The target is the MPN domain of UPF0758 protein APP7_2058 from Actinobacillus pleuropneumoniae serotype 7: NINEPYLAVMCFQAELESEEREVFMVMFLDNQNRLIKKEKMFYGTINQATVYPREIIKEALKCNAAAIIVAHNHPSGNCTPSESDRALTKKLEMACDLVGIRFVDHIVVGKGDYFSFEEEKFR

The starting design is a 64-residue minibinder: QIDLERKAKRAAERMLDALDLFFFREAQGSEESEEEMEEAKEELKELRVMYRRYRERIERQRRQ

The target site is largely helical, with a hydrophobic patch (Pro53, Ile57, Leu61, Met94, Ala95, Leu98, Val99) beside positively charged Arg54 and Lys58. The binder meets it with two helices.

Every structure and effect on binding here is a computational prediction, not a measurement. Each step changes the template, meaning the best binder so far.

Problem: The first step puts tryptophan in place of Leu16 and tyrosine in place of Asp20. Leu16 lies against target Arg54, Ile57 and Lys58, and Asp20 forms a salt bridge with Arg54. Is this a gain or a loss for binding?

Solution: A large predicted loss. No reliable pose emerges, perhaps because the rings crowd the site and a charge pair disappears.

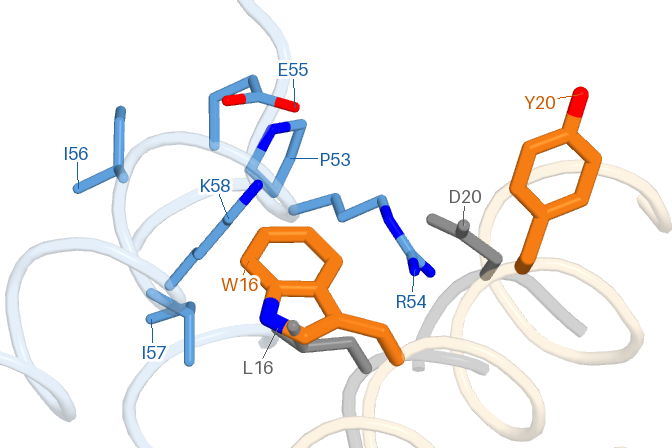
Tryptophan and tyrosine (orange) in place of Leu16 and Asp20 (gray), overlaid on the template's pose beside target Arg54, Ile57 and Lys58 (blue). Throughout, dashed lines are the polar contacts of just the one model drawn; the discussion ignores those that don't recur across predictions.

Problem: Ala12 only grazes target Leu61, and Lys41 rests on target Leu98. Do methionine in place of Ala12 and arginine in place of Lys41 make the binder stickier?

Solution: Yes, stickier as modelled, and both enter the template. Met12 reaches target Lys58, Leu61 and Lys62, while Arg41 stays on Leu98. The longer methionine probably buries more surface, though neither change is tested alone.

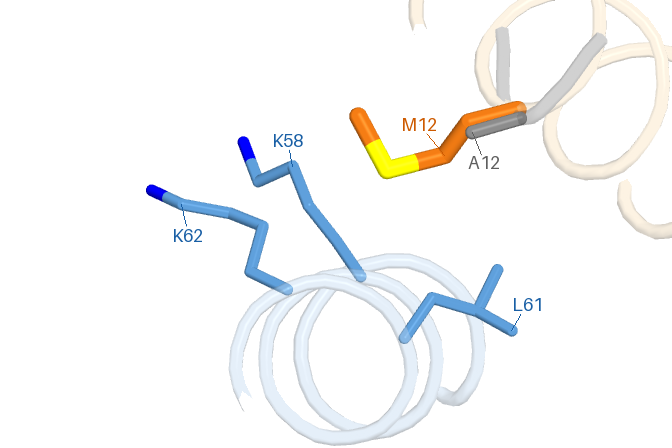
Methionine in place of Ala12, with target Lys58, Leu61 and Lys62.

Problem: Asp20 pairs with target Arg54, while Arg52 has no regular contact. Do proline in place of Asp20 and alanine in place of Arg52 give the target a stronger partner?

Solution: No, a much weaker one is predicted, with no dependable pose. Proline removes the charge and probably distorts the first helix.

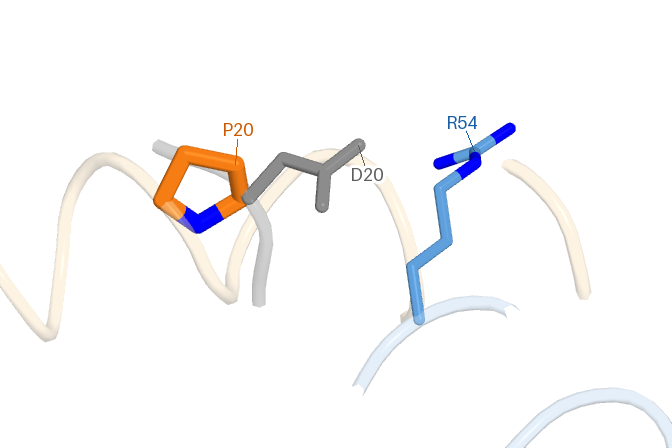
Proline in place of Asp20, with target Arg54.

Problem: Met12 spans target Lys58, Leu61 and Lys62, and Glu26 touches target Met94. How do valine in place of Met12 and aspartate in place of Glu26 alter recognition?

Solution: Predicted recognition worsens sharply. Val12 keeps only target Leu61, and Asp26 makes no lasting contact. Both side chains seem too short.

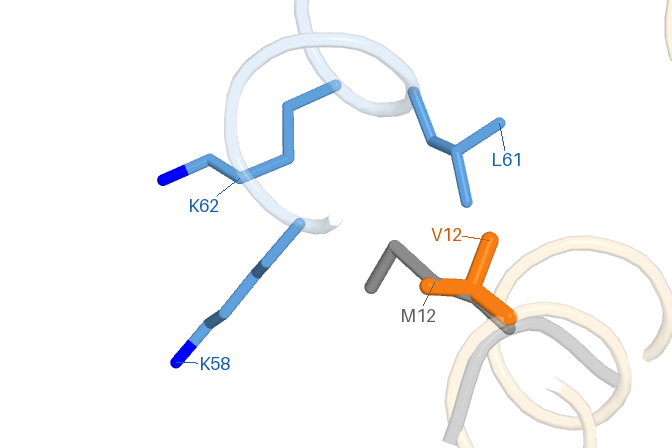
Valine in place of Met12, with target Lys58, Leu61 and Lys62.

Problem: Met15 sits against target Leu61 and Val99, while Arg52 is unengaged. Tighter or looser with alanine in place of Met15 and serine in place of Arg52?

Solution: Much looser, by prediction. Neither new residue holds the target. Binder Leu19 also loses target Leu98, and binder Tyr51 its hydrogen bond, although binder Arg48 gains one to the backbone of target Val99. Alanine probably leaves a hollow in the interface.

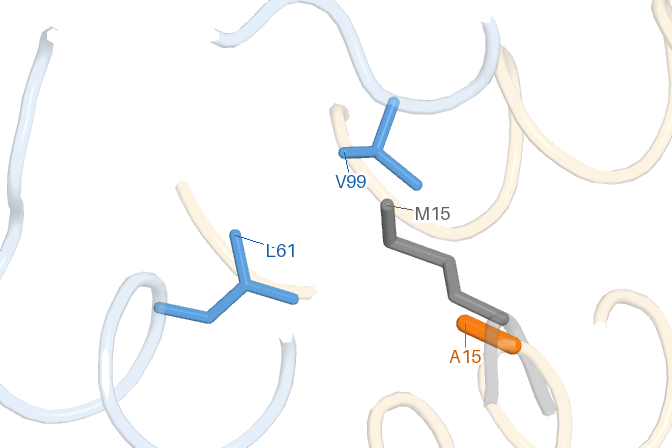
Alanine in place of Met15, with target Leu61 and Val99.

Problem: Leu16 contacts target Arg54, Ile57 and Lys58, and Leu44 contacts target Leu98. Is phenylalanine in place of Leu16, with isoleucine in place of Leu44, a gain or a loss?

Solution: A large computed loss, with no trustworthy pose. Both positions remain hydrophobic, suggesting that shape matters at one or both.

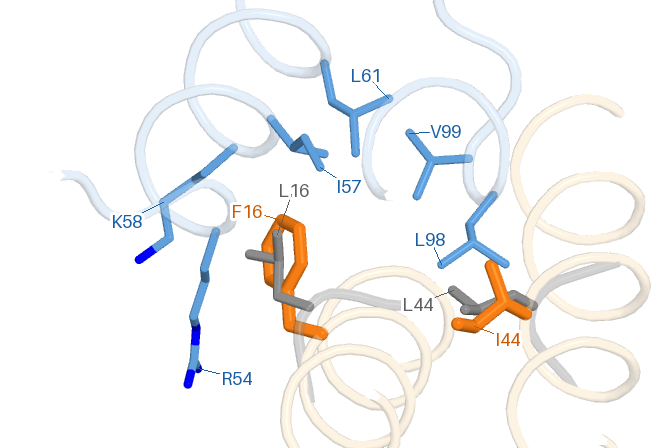
Phenylalanine and isoleucine in place of Leu16 and Leu44, with target Arg54, Ile57 and Leu98.

Problem: Leu19 lies among target Pro53, Ile57, Ala95 and Leu98, while Ser33 has no consistent partner. Do methionine in place of Leu19 and alanine in place of Ser33 make the binder stickier?

Solution: Yes, it is predicted to be stickier, and becomes the template. Met19 touches target Pro53, Arg54, Ile57 and Ala95, and binder Phe23 picks up target Leu98. Flexible methionine may fit the patch better, though Ala33, without contacting the target, could help by stabilising its helix.

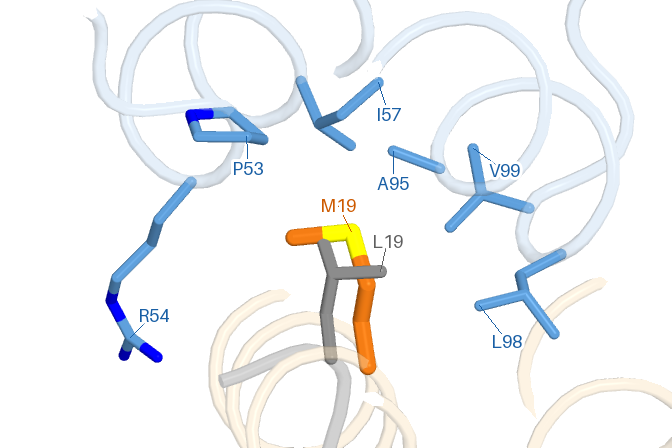
Methionine in place of Leu19, with target Pro53, Arg54, Ile57 and Ala95.

Problem: Ala11 makes no regular contact, and Arg48 leans on target Val99. Does valine in place of each give the target a stronger partner?

Solution: No, a roughly equivalent one as modelled, so the template stands. Val11 stays unengaged and Val48 still meets target Val99, a contact that apparently needs no charge.

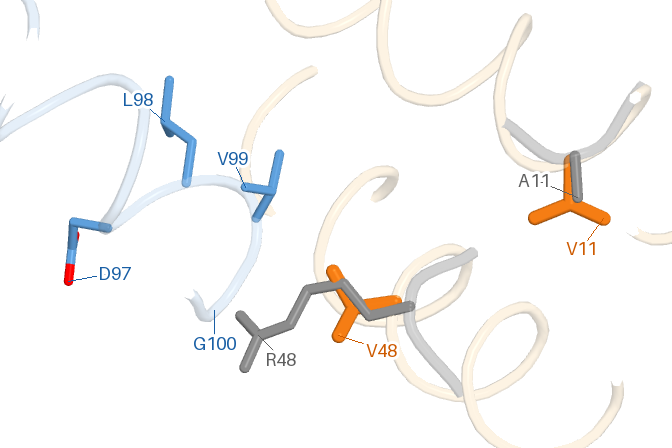
Valine in place of both Arg48 and Ala11, with target Leu98, Val99 and Gly100.

Problem: This step puts tyrosine in place of Glu13, isoleucine in place of Arg48, histidine in place of Tyr51 and methionine in place of Arg55. Glu13 brushes target Arg54, Arg48 touches target Val99, and Tyr51 and Arg55 hydrogen-bond to the target backbone at Leu61 and Lys62 respectively. How does recognition change?

Solution: Predicted recognition improves, and all four enter the template. Tyr13 meets target Lys58 and Met55 meets target Asn64, while Ile48 and His51 preserve their predecessors' contacts. Binder Arg52 now bonds to the backbone of target Gly100 and binder Glu59 reaches Asn64, although binder Arg41 leaves target Leu98. The wider footprint may explain the gain, but no single change can be credited.

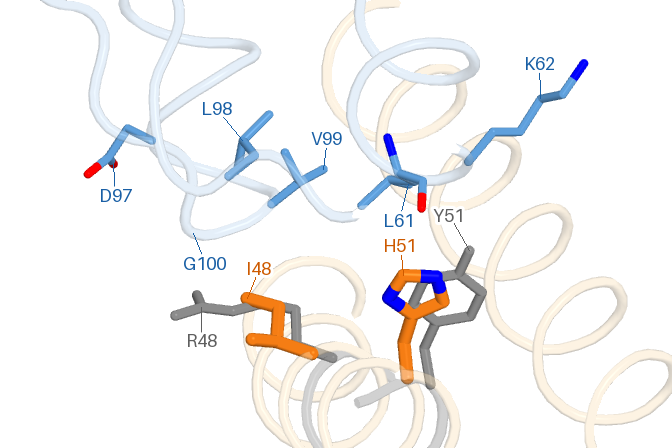
Isoleucine and histidine in place of Arg48 and Tyr51, with target Leu61 and Val99.

Problem: Phe23 covers target Lys91, Met94, Ala95 and Leu98, Arg41 pairs with target Asp97, and Leu44 and Ile48 touch target Leu98 and Val99 respectively. Tighter or looser with leucine in place of Phe23, methionine in place of Arg41, phenylalanine in place of Leu44 and arginine in place of Ile48?

Solution: Far looser, as computed. Leu23 gains target Pro53 but gives up Lys91 and Leu98, while the other three gather on target Leu98 and Val99. Losing the broad ring at 23 and the salt bridge may outweigh the new contacts.

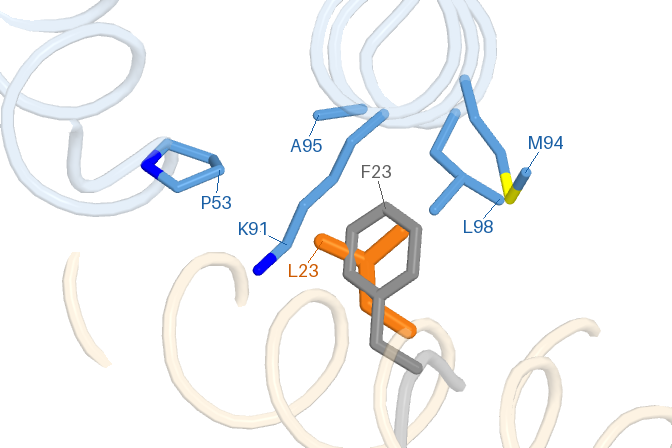
Leucine in place of Phe23, with target Pro53, Lys91, Met94 and Leu98.

Problem: Arg10 has no lasting contact, while Met19 nestles against target Arg54, Ile57 and Ala95. Is glutamate in place of Arg10, with asparagine in place of Met19, a gain or a loss?

Solution: A heavy predicted loss, leaving the pose uncertain. Burying polar asparagine against a hydrophobic patch is probably costly.

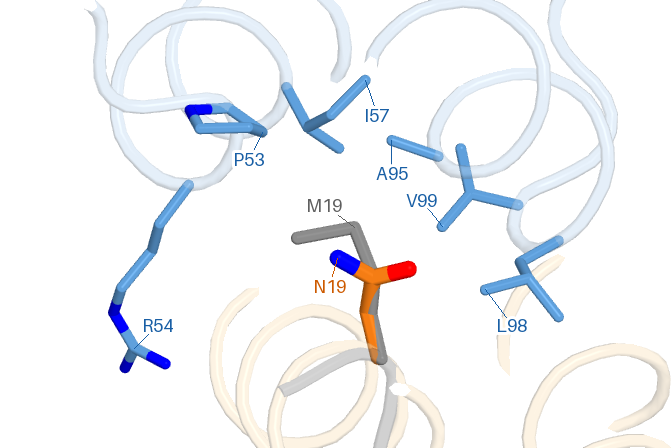
Asparagine in place of Met19, overlaid on the template's pose beside target Arg54, Ile57 and Ala95.

Problem: Neither Glu42 nor Glu43, on the second helix, consistently touches the target. Do arginine in place of Glu42 and leucine in place of Glu43 make the binder stickier?

Solution: No, about equally sticky by prediction, and the template stays. Binder Arg41 regains target Leu98, but neither new residue engages the target, which likely explains the tie.

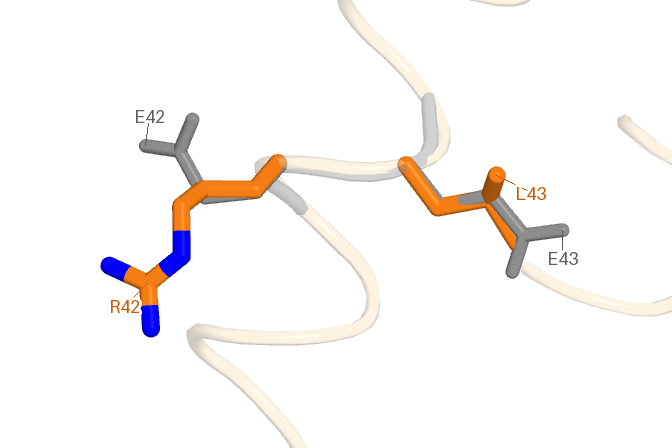
Arginine and leucine in place of Glu42 and Glu43, with no target residue near enough to draw.

Problem: Phe24 and Glu56 make no regular target contacts. Do tyrosine in place of Phe24 and arginine in place of Glu56 yield a stronger partner?

Solution: No, a comparable one is expected, and neither change is kept. Both new side chains seem to remain outside the interface.

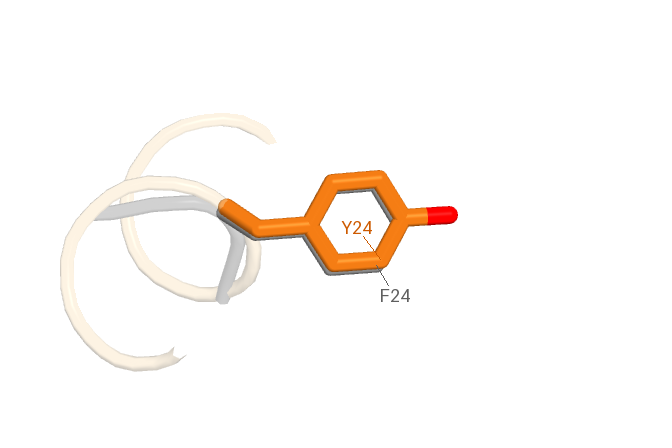
Tyrosine in place of Phe24, with no target residue near enough to draw.

Problem: Phe22 lies across target Met94 and Leu98, and His51 touches target Leu61 and bonds to its backbone. How does isoleucine in place of each alter recognition?

Solution: Modelled recognition worsens greatly. Ile22 reaches only target Leu98, and Ile51 touches Leu61 without the hydrogen bond. Other contacts shift, and binder Arg41 loses its salt bridge. Isoleucine probably lacks the reach needed at 22 and the donor needed at 51.

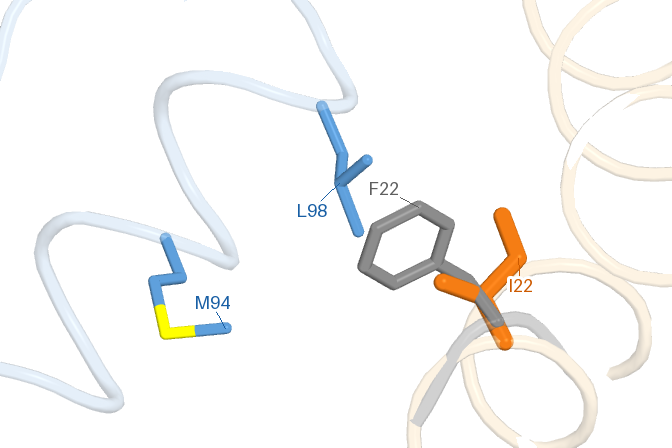
Isoleucine in place of Phe22, with target Met94 and Leu98.

Problem: Met19 contacts target Arg54, Ile57 and Ala95, and Asp20 pairs with that arginine. Tighter or looser with phenylalanine in place of Met19 and valine in place of Asp20?

Solution: Much looser in the prediction, with no settled pose. The rigid ring may not fit, and valine cannot form the salt bridge.

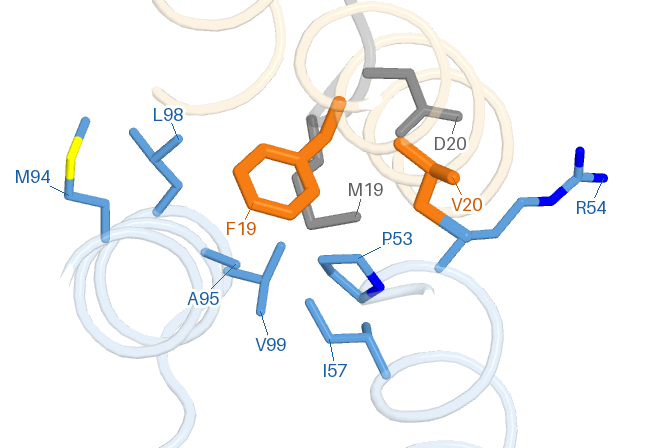
Phenylalanine and valine in place of Met19 and Asp20, with target Arg54, Ile57 and Ala95.

Problem: This step puts glutamine in place of Leu16, asparagine in place of Asp20, leucine in place of Arg41 and valine in place of Ile48. Leu16 touches target Arg54, Ile57 and Lys58, Asp20 and Arg41 pair with target Arg54 and Asp97, and Ile48 meets target Val99. A gain or a loss?

Solution: A large predicted loss, and the binder cannot be placed reliably. Removing two salt bridges while making a hydrophobic contact polar is a plausible cause.

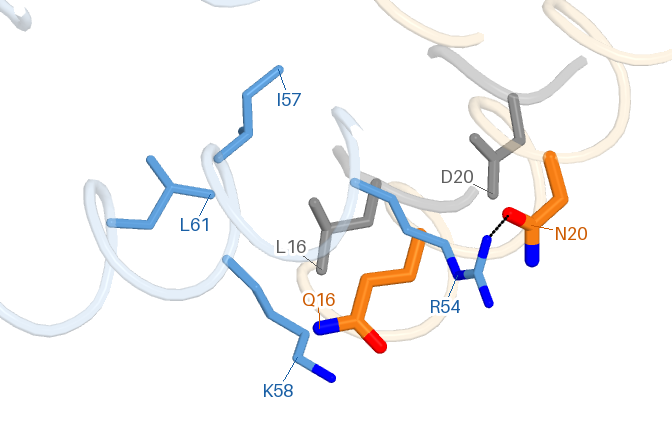
Glutamine and asparagine in place of Leu16 and Asp20, with target Arg54, Ile57 and Lys58.

Problem: Leu16 rests on target Arg54, Ile57 and Lys58, and Glu59 hydrogen-bonds to target Asn64. Does aspartate in place of each make the binder stickier?

Solution: No, far less sticky as modelled, with no credible pose. Despite the positive charges nearby, position 16 seems to need leucine's nonpolar shape, though it is never changed alone.

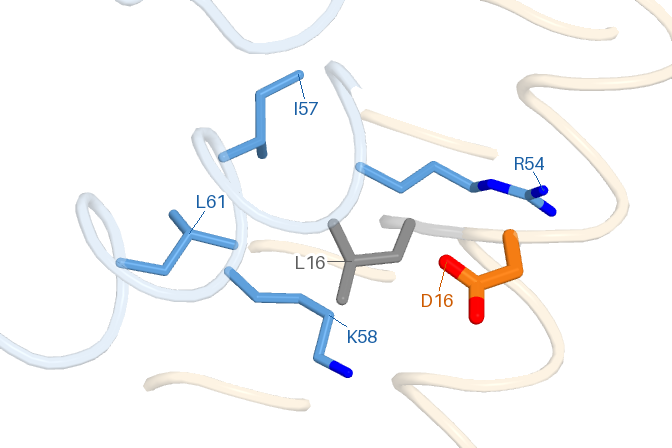
Aspartate in place of Leu16, with target Arg54, Ile57 and Lys58.

The best design carries the changes from the second, seventh and ninth steps, and is predicted to bind far better than the start: QIDLERKAKRAMYRMLDAMDLFFFREAQGSEEAEEEMEEAREELKELIVMHRRYMERIERQRRQ

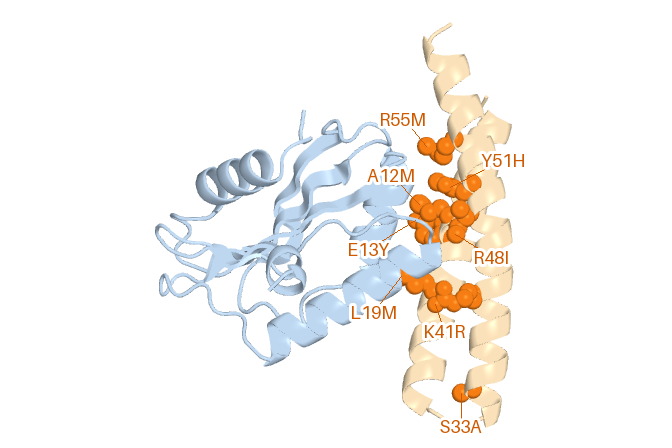
The final complex, with the target pale blue, the binder pale orange and side chains that differ from the start as orange spheres.

The predictions favor a first helix that covers the target's hydrophobic patch with methionines at 12, 15 and 19, leucine at 16 and phenylalanines at 22 and 23, while binder Asp17 and Asp20 pair with target Arg54 and binder Tyr13 rests on target Lys58. On the second helix, they favor arginine at 41 for target Asp97, aliphatic contacts at 44 and 48, a hydrogen-bond donor at 51, and side chains at 52, 55 and 59 long enough to reach the target's loops.

Because the changes come in groups, the warnings are inferences: avoid shortening 12 or 15, placing aromatic or polar residues at 16 or 19, removing the charge at 20, or giving up the rings at 22 and 23.